The target is a Pedobacter protein containing a signal transduction histidine kinase dimerisation/phosphoacceptor domain, and the sequence used may be just one domain of it: MDRIEDRLLSMISHQVRRYLGNIKGIFIVIDASEPEEAAFAEMKGVLRESIECLEESIRRMEKELKDKIGAKN

The binder is a nanobody (VHH) with this starting sequence: QVQLQESGGGLVQAGGSLRLSCAASGGITNFQIMAWFRQAPGKAREFAAGINRDGSYTDYEDSVKGRFTISRDNAKNTMYLQMNSLKPEDTAVYYCAAGYNVDLAFISEEESYIYWGKGTQVTVSS

The site is helical. The target offers a polar patch at His14, Arg17 and Arg18, an exposed stretch of backbone around Gly21, Asn22 and Gly25, and a hydrophobic surface formed by Ile26, Val29, Met43 and Val46. The nanobody meets it with CDR1 (Ile28, Asn30) and CDR3 (from Tyr100 to Ile114). Numbering is sequential along each chain and follows no antibody scheme.

All structures and changes in binding here are computed, with none measured. Each trial makes replacements in the nanobody and is compared with the parent sequence, the best design up to that point.

Trial 1. What happens when Ile28 goes to Val, Asn101 to Leu and Ser112 to Arg?

Result: Predicted affinity falls sharply, and the variant has no reliable pose. In the parent, Asn101 hydrogen-bonds to the backbone of target Arg18, which a leucine side chain cannot do. Arg112 would also bring positive charge near Arg18. Either could contribute.

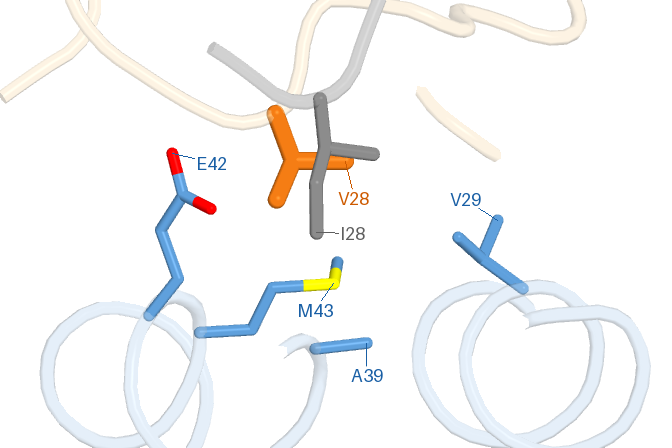
Ile28 to Val near target Ala39, Glu42 and Met43, with the old side chain gray, the new one orange and target residues blue. Each close-up shows one of several predicted models, with close polar atoms joined by dashes; the text follows the consensus of the predictions, so the two can differ.

Trial 2. How does the design fare with Gly27 to Tyr, Tyr100 to Arg and Phe106 to Tyr?

Result: There is a large fall in predicted affinity, again without a dependable pose. Tyr100 normally lies against target Gly25, Ile26, Val29 and Met43. A charged arginine probably suits that greasy surface poorly, although the other replacements may share the blame.

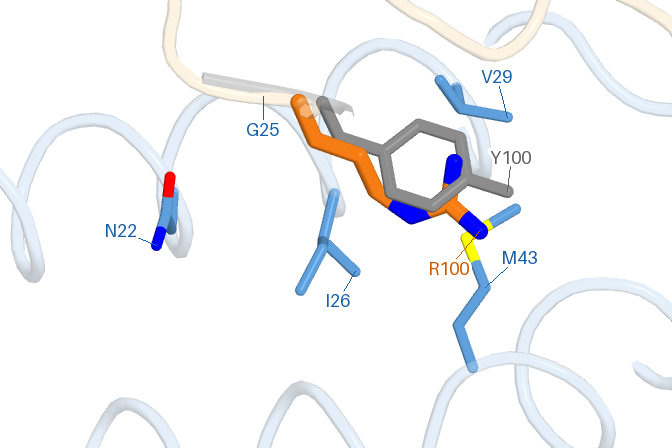
Tyr100 to Arg beside target Gly25, Ile26, Val29 and Met43.

Trial 3. What follows from Asp103 to Glu and Ser112 to Glu?

Result: Predicted affinity holds about level, and the parent sequence stays. Glu103 rests against target Arg17 but loses the aspartate's salt bridge, while Glu112 forms one with Arg18, which serine only grazed. The changes may cancel, or neither may matter much.

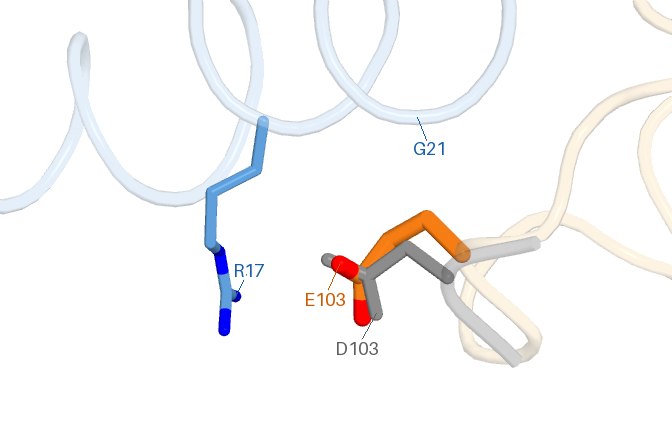
Asp103 to Glu near target Arg17 and Gly21.

Trial 4. What if Asn101 goes to Gln, Val102 to Thr and Glu109 to Asn?

Result: Predicted affinity falls, and the variant cannot be placed with confidence. In the parent, Asn101 and Val102 fit closely around target Gly21, where extra length or polarity may be awkward. Asn109 also lacks the charge that paired Glu109 with target Arg18.

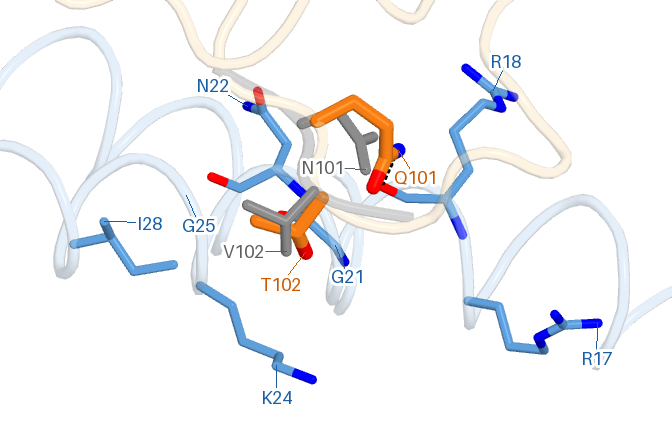
Val102 to Thr and Asn101 to Gln around target Arg18, Gly21, Asn22 and Gly25.

Trial 5. What comes of Asn30 to Thr, Asp103 to Thr and Ser112 to Gly?

Result: Little changes in predicted affinity, so the parent is retained. Thr30 only brushes target Val29, Thr103 gives up the salt bridge to Arg17, and Gly112 remains marginal. With no new contact to compensate, that salt bridge appears dispensable.

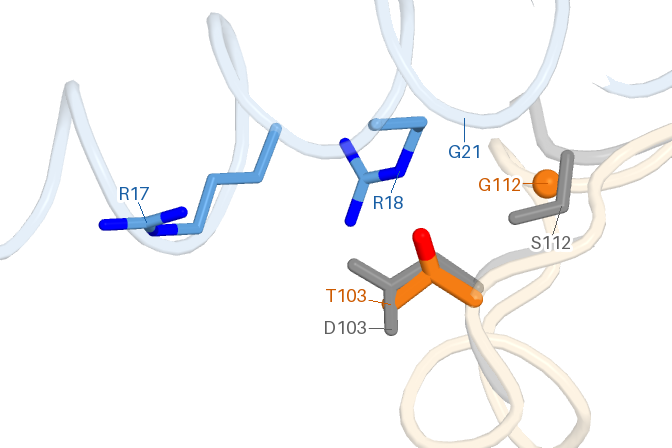
Asp103 to Thr and Ser112 to Gly near target Arg17, Arg18 and Gly21.

Trial 6. How do Gly27 to Lys, Asn30 to Lys and Asn101 to Phe affect the design?

Result: Predicted affinity falls, with no trustworthy pose. Phenylalanine would put a bulky ring, unable to make the original hydrogen bond, where Asn101 nestles against target Gly21 and Asn22. The effect of the CDR1 lysines cannot be separated from this.

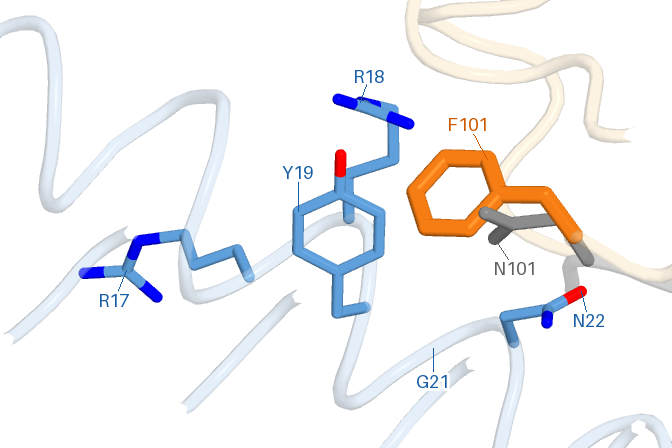
Asn101 to Phe near target Arg18, Gly21 and Asn22.

Trial 7. What happens with Asn30 to Ala, Gln32 to Phe and Ile114 to Asn?

Result: Predicted affinity rises, and this variant becomes the parent sequence. Gln32 hardly reached the target's Gly25, Ile28 and Val29, whereas Phe32 packs against them. Covering this nonpolar patch with a ring is a plausible source of the gain, though it is not tested alone. Ala30 eases away from Val29, and Asn114 keeps contact with target Val46, now joined by the binder's Tyr115. The binder's Glu111 reaches target Tyr19, while Asp103 loses its salt bridge.

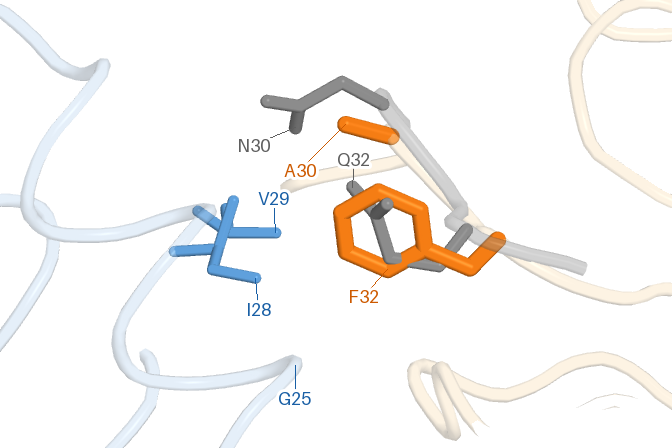
Gln32 to Phe and Asn30 to Ala beside target Gly25, Ile28 and Val29.

Trial 8. What is the effect of Gly27 to Ser, Tyr100 to Arg and Asn101 to Asp?

Result: Predicted affinity falls steeply, and no convincing pose emerges. Arginine again replaces a ring on a hydrophobic surface. Aspartate keeps asparagine's shape but cannot donate a side-chain hydrogen bond, so it would probably lose the link to the backbone of target Arg18.

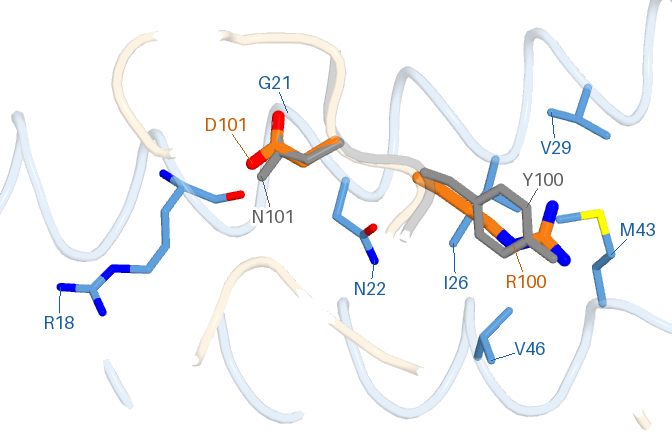
Tyr100 to Arg and Asn101 to Asp, laid onto the parent's pose, near target Arg18, Asn22, Ile26 and Met43.

Trial 9. Where do Ile28 to Val and Glu111 to Gln leave the design?

Result: Predicted affinity is essentially unchanged, and the parent stands. Val28 still covers target Ala39, Glu42 and Met43, though the backbone hydrogen bond to Glu42 goes. Gln111 stays against Arg18 and Tyr19 without the salt bridge to Arg18. Packing seems to matter more here than those polar bonds, and Val28 looks an unlikely cause of the fall in trial 1.

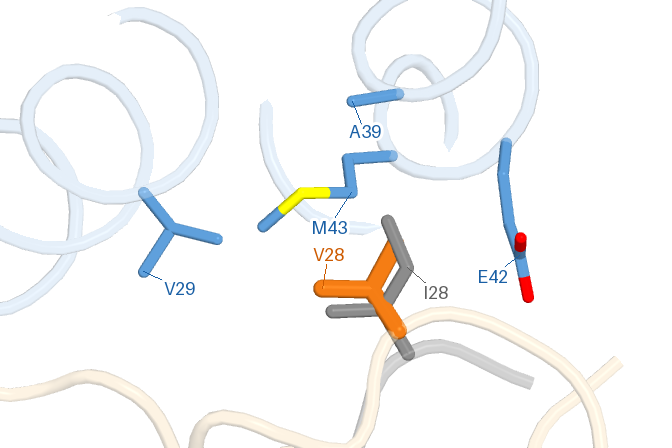
Ile28 to Val against target Ala39, Glu42 and Met43.

Trial 10. What follows from Tyr100 to Phe, Glu111 to Asp and Ser112 to Thr?

Result: A large fall in predicted affinity follows. Phe100 keeps most of tyrosine's contacts but misses target Val29. The shorter Asp111 loses Tyr19 and the salt bridge to Arg18, although Thr112 gains a hydrogen bond to that arginine. In CDR1, the binder's Ile28 leaves Ala39 and Phe32 leaves Gly25. These conservative replacements together seem to shift the fit of both loops.

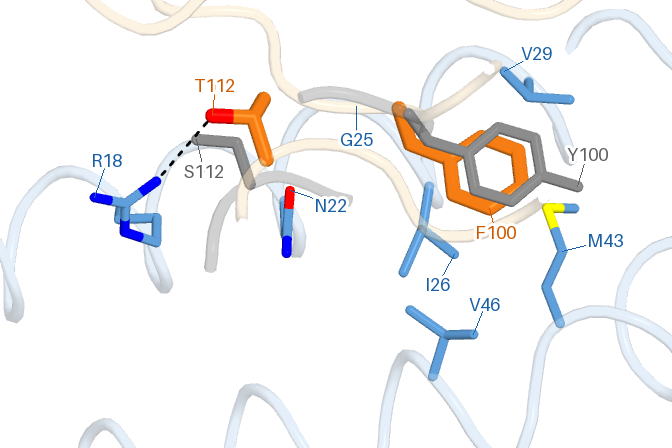
Tyr100 to Phe and Ser112 to Thr near target Arg18, Ile26, Val29 and Met43.

Trial 11. What if Ala30 goes to Pro and Phe106 to Asp?

Result: Predicted affinity falls a long way. Phe106 lay across target His14, Arg17 and Arg18. Asp106 reaches only Arg18, forming a salt bridge as the binder's Glu111 loses its own. An opposite charge apparently cannot stand in for broad contact by a ring, though Pro30, which leaves the target, may also disturb CDR1.

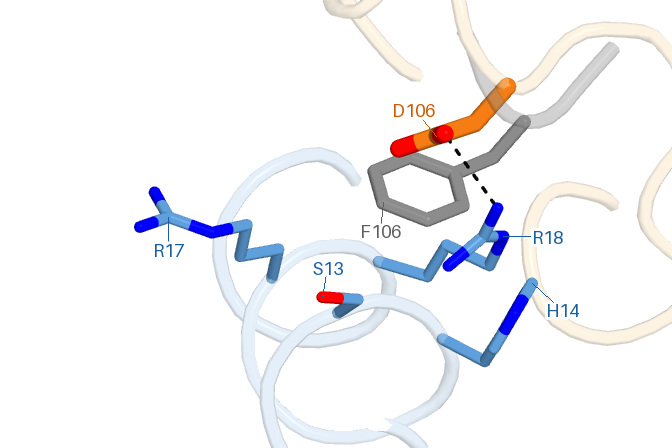
Phe106 to Asp beside target His14, Arg17 and Arg18.

Trial 12. What do Ala30 to Gly, Phe106 to Gly and Glu109 to Thr do?

Result: Predicted affinity falls. Neither glycine keeps a stable contact, so the ring's cover over target His14, Arg17 and Arg18 is gone. Thr109 touches Arg18 but cannot form a salt bridge, and the binder's Glu111 loses its bridge too. Weaker engagement of this patch is a likely explanation.

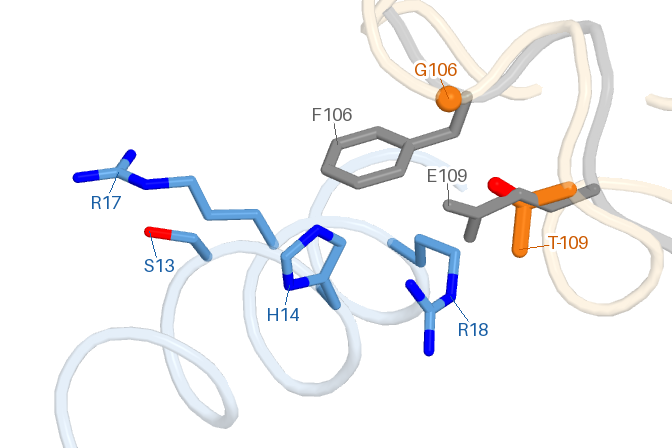
Phe106 to Gly and Glu109 to Thr near target His14, Arg17 and Arg18.

Trial 13. How does the design respond to Glu109 to Asp and Ser112 to Ala?

Result: Predicted affinity rises, and both replacements enter the parent sequence. Asp109 keeps the salt bridge to target Arg18 and now packs against it too. Ala112, like serine, merely skims Asn22, while the binder's Glu111 gains a hydrogen bond to Tyr19. The shorter acid may seat the loop more snugly, but the credit cannot be divided.

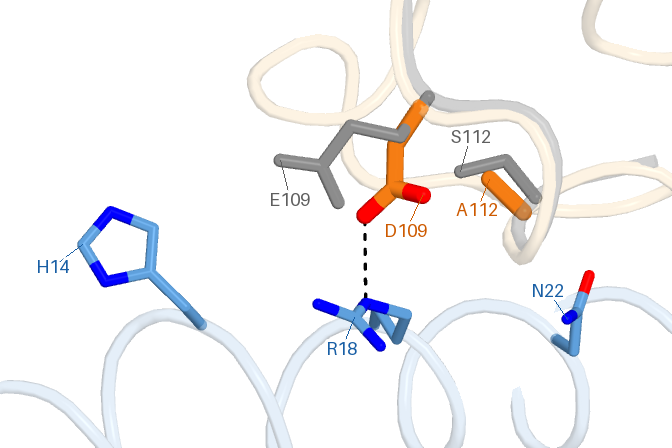
Glu109 to Asp and Ser112 to Ala near target His14, Arg18 and Asn22.

Trial 14. What comes of Ile28 to Trp, Tyr100 to Val and Asn101 to Gly?

Result: The fall in predicted affinity is large. Trp28 trades target Glu42 for Val29. Val100 keeps Ile26 and touches Asn22 but loses Gly25 and Met43, while Gly101 gives up the hydrogen bond to Arg18 and most of its packing. The smaller residues probably leave the centre of the interface underfilled.

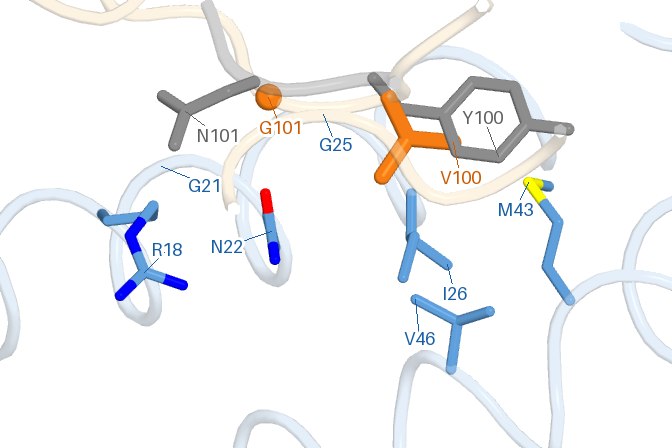
Tyr100 to Val and Asn101 to Gly near target Arg18, Gly21, Asn22, Ile26 and Met43.

Trial 15. What happens with Phe106 to Trp, Glu111 to Tyr and Tyr115 to Trp?

Result: Predicted affinity falls. Both tryptophans keep the target partners of the rings they replace. Tyr111 still lies on target Arg18 and Tyr19 and gains a backbone hydrogen bond to Asn22, but loses glutamate's salt bridge and its hydrogen bond to Tyr19. Since losing that bridge was tolerated in trial 9, the contacts do not fully explain the fall.

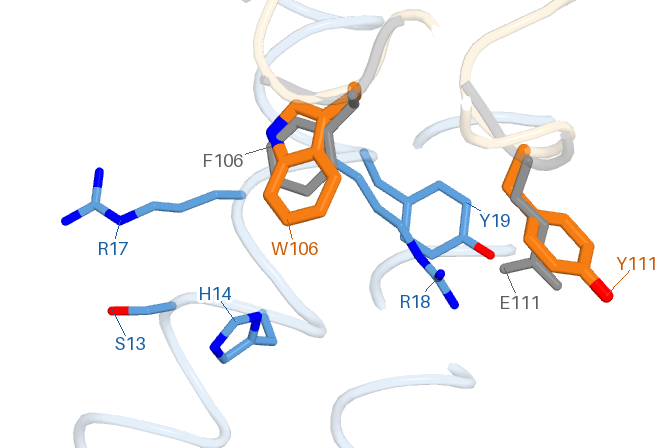
Phe106 to Trp and Glu111 to Tyr near target His14, Arg17, Arg18 and Tyr19.

Trial 16. What is the effect of Gly26 to Tyr and Phe106 to Tyr?

Result: Predicted affinity falls sharply. Tyr106 hydrogen-bonds to the backbone of target Ser13 but leaves His14. Tyr26, like glycine, scarcely touches Glu42, and the binder's nearby Ile28 loses its packing on Ala39, Glu42 and Met43. Replacing glycine may reshape CDR1, so the fall cannot be pinned on the added hydroxyl at 106.

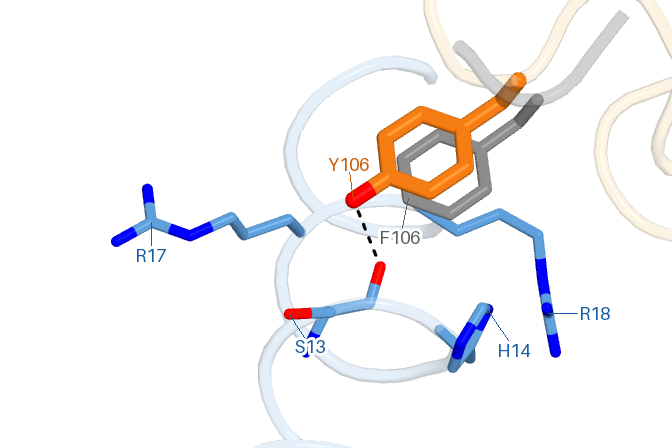
Phe106 to Tyr beside target Ser13, His14, Arg17 and Arg18.

The best design comes from trial 13 and carries Asn30 to Ala, Gln32 to Phe, Glu109 to Asp, Ser112 to Ala and Ile114 to Asn. Its predicted affinity is far above that of the start, and its modelled interface is moderately confident.

Final sequence: QVQLQESGGGLVQAGGSLRLSCAASGGITAFFIMAWFRQAPGKAREFAAGINRDGSYTDYEDSVKGRFTISRDNAKNTMYLQMNSLKPEDTAVYYCAAGYNVDLAFISDEEAYNYWGKGTQVTVSS

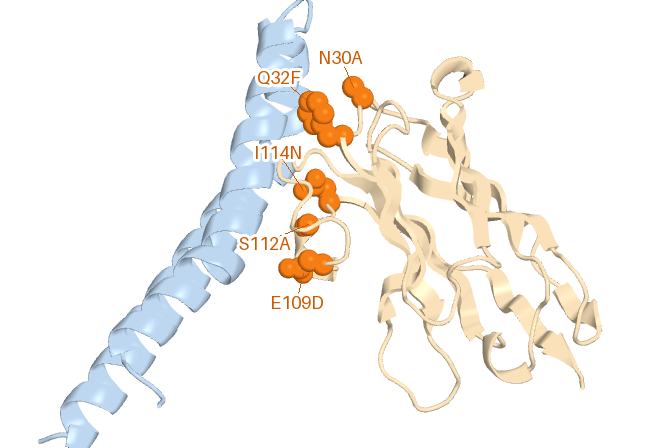
The final complex, with the target pale blue, the binder pale orange and side chains that differ from the start as orange spheres.

Against this target, the predictions favor hydrophobic cover over the nonpolar helix surfaces: a branched aliphatic residue at binder position 28 for Ala39, Glu42 and Met43, Phe32 over Gly25 and Val29, Tyr100 against Ile26 and Met43, and Tyr115 on Val46. At the centre they favor the compact Asn101, bonded to the target backbone, with Val102 pairing backbone to backbone with Gly21. At the polar patch they favor Phe106 across His14, Arg17 and Arg18, a short acid at 109 for Arg18, and glutamate or glutamine at 111 to reach Tyr19.

Binder positions 30, 103 and 112 appear more forgiving. The predictions argue against charge or lost bulk at 100 and 106, and against enlarging or stripping the side chain at 101. Every variant altering one of these three positions has lower predicted affinity, even with a similar residue, though always in company with other replacements.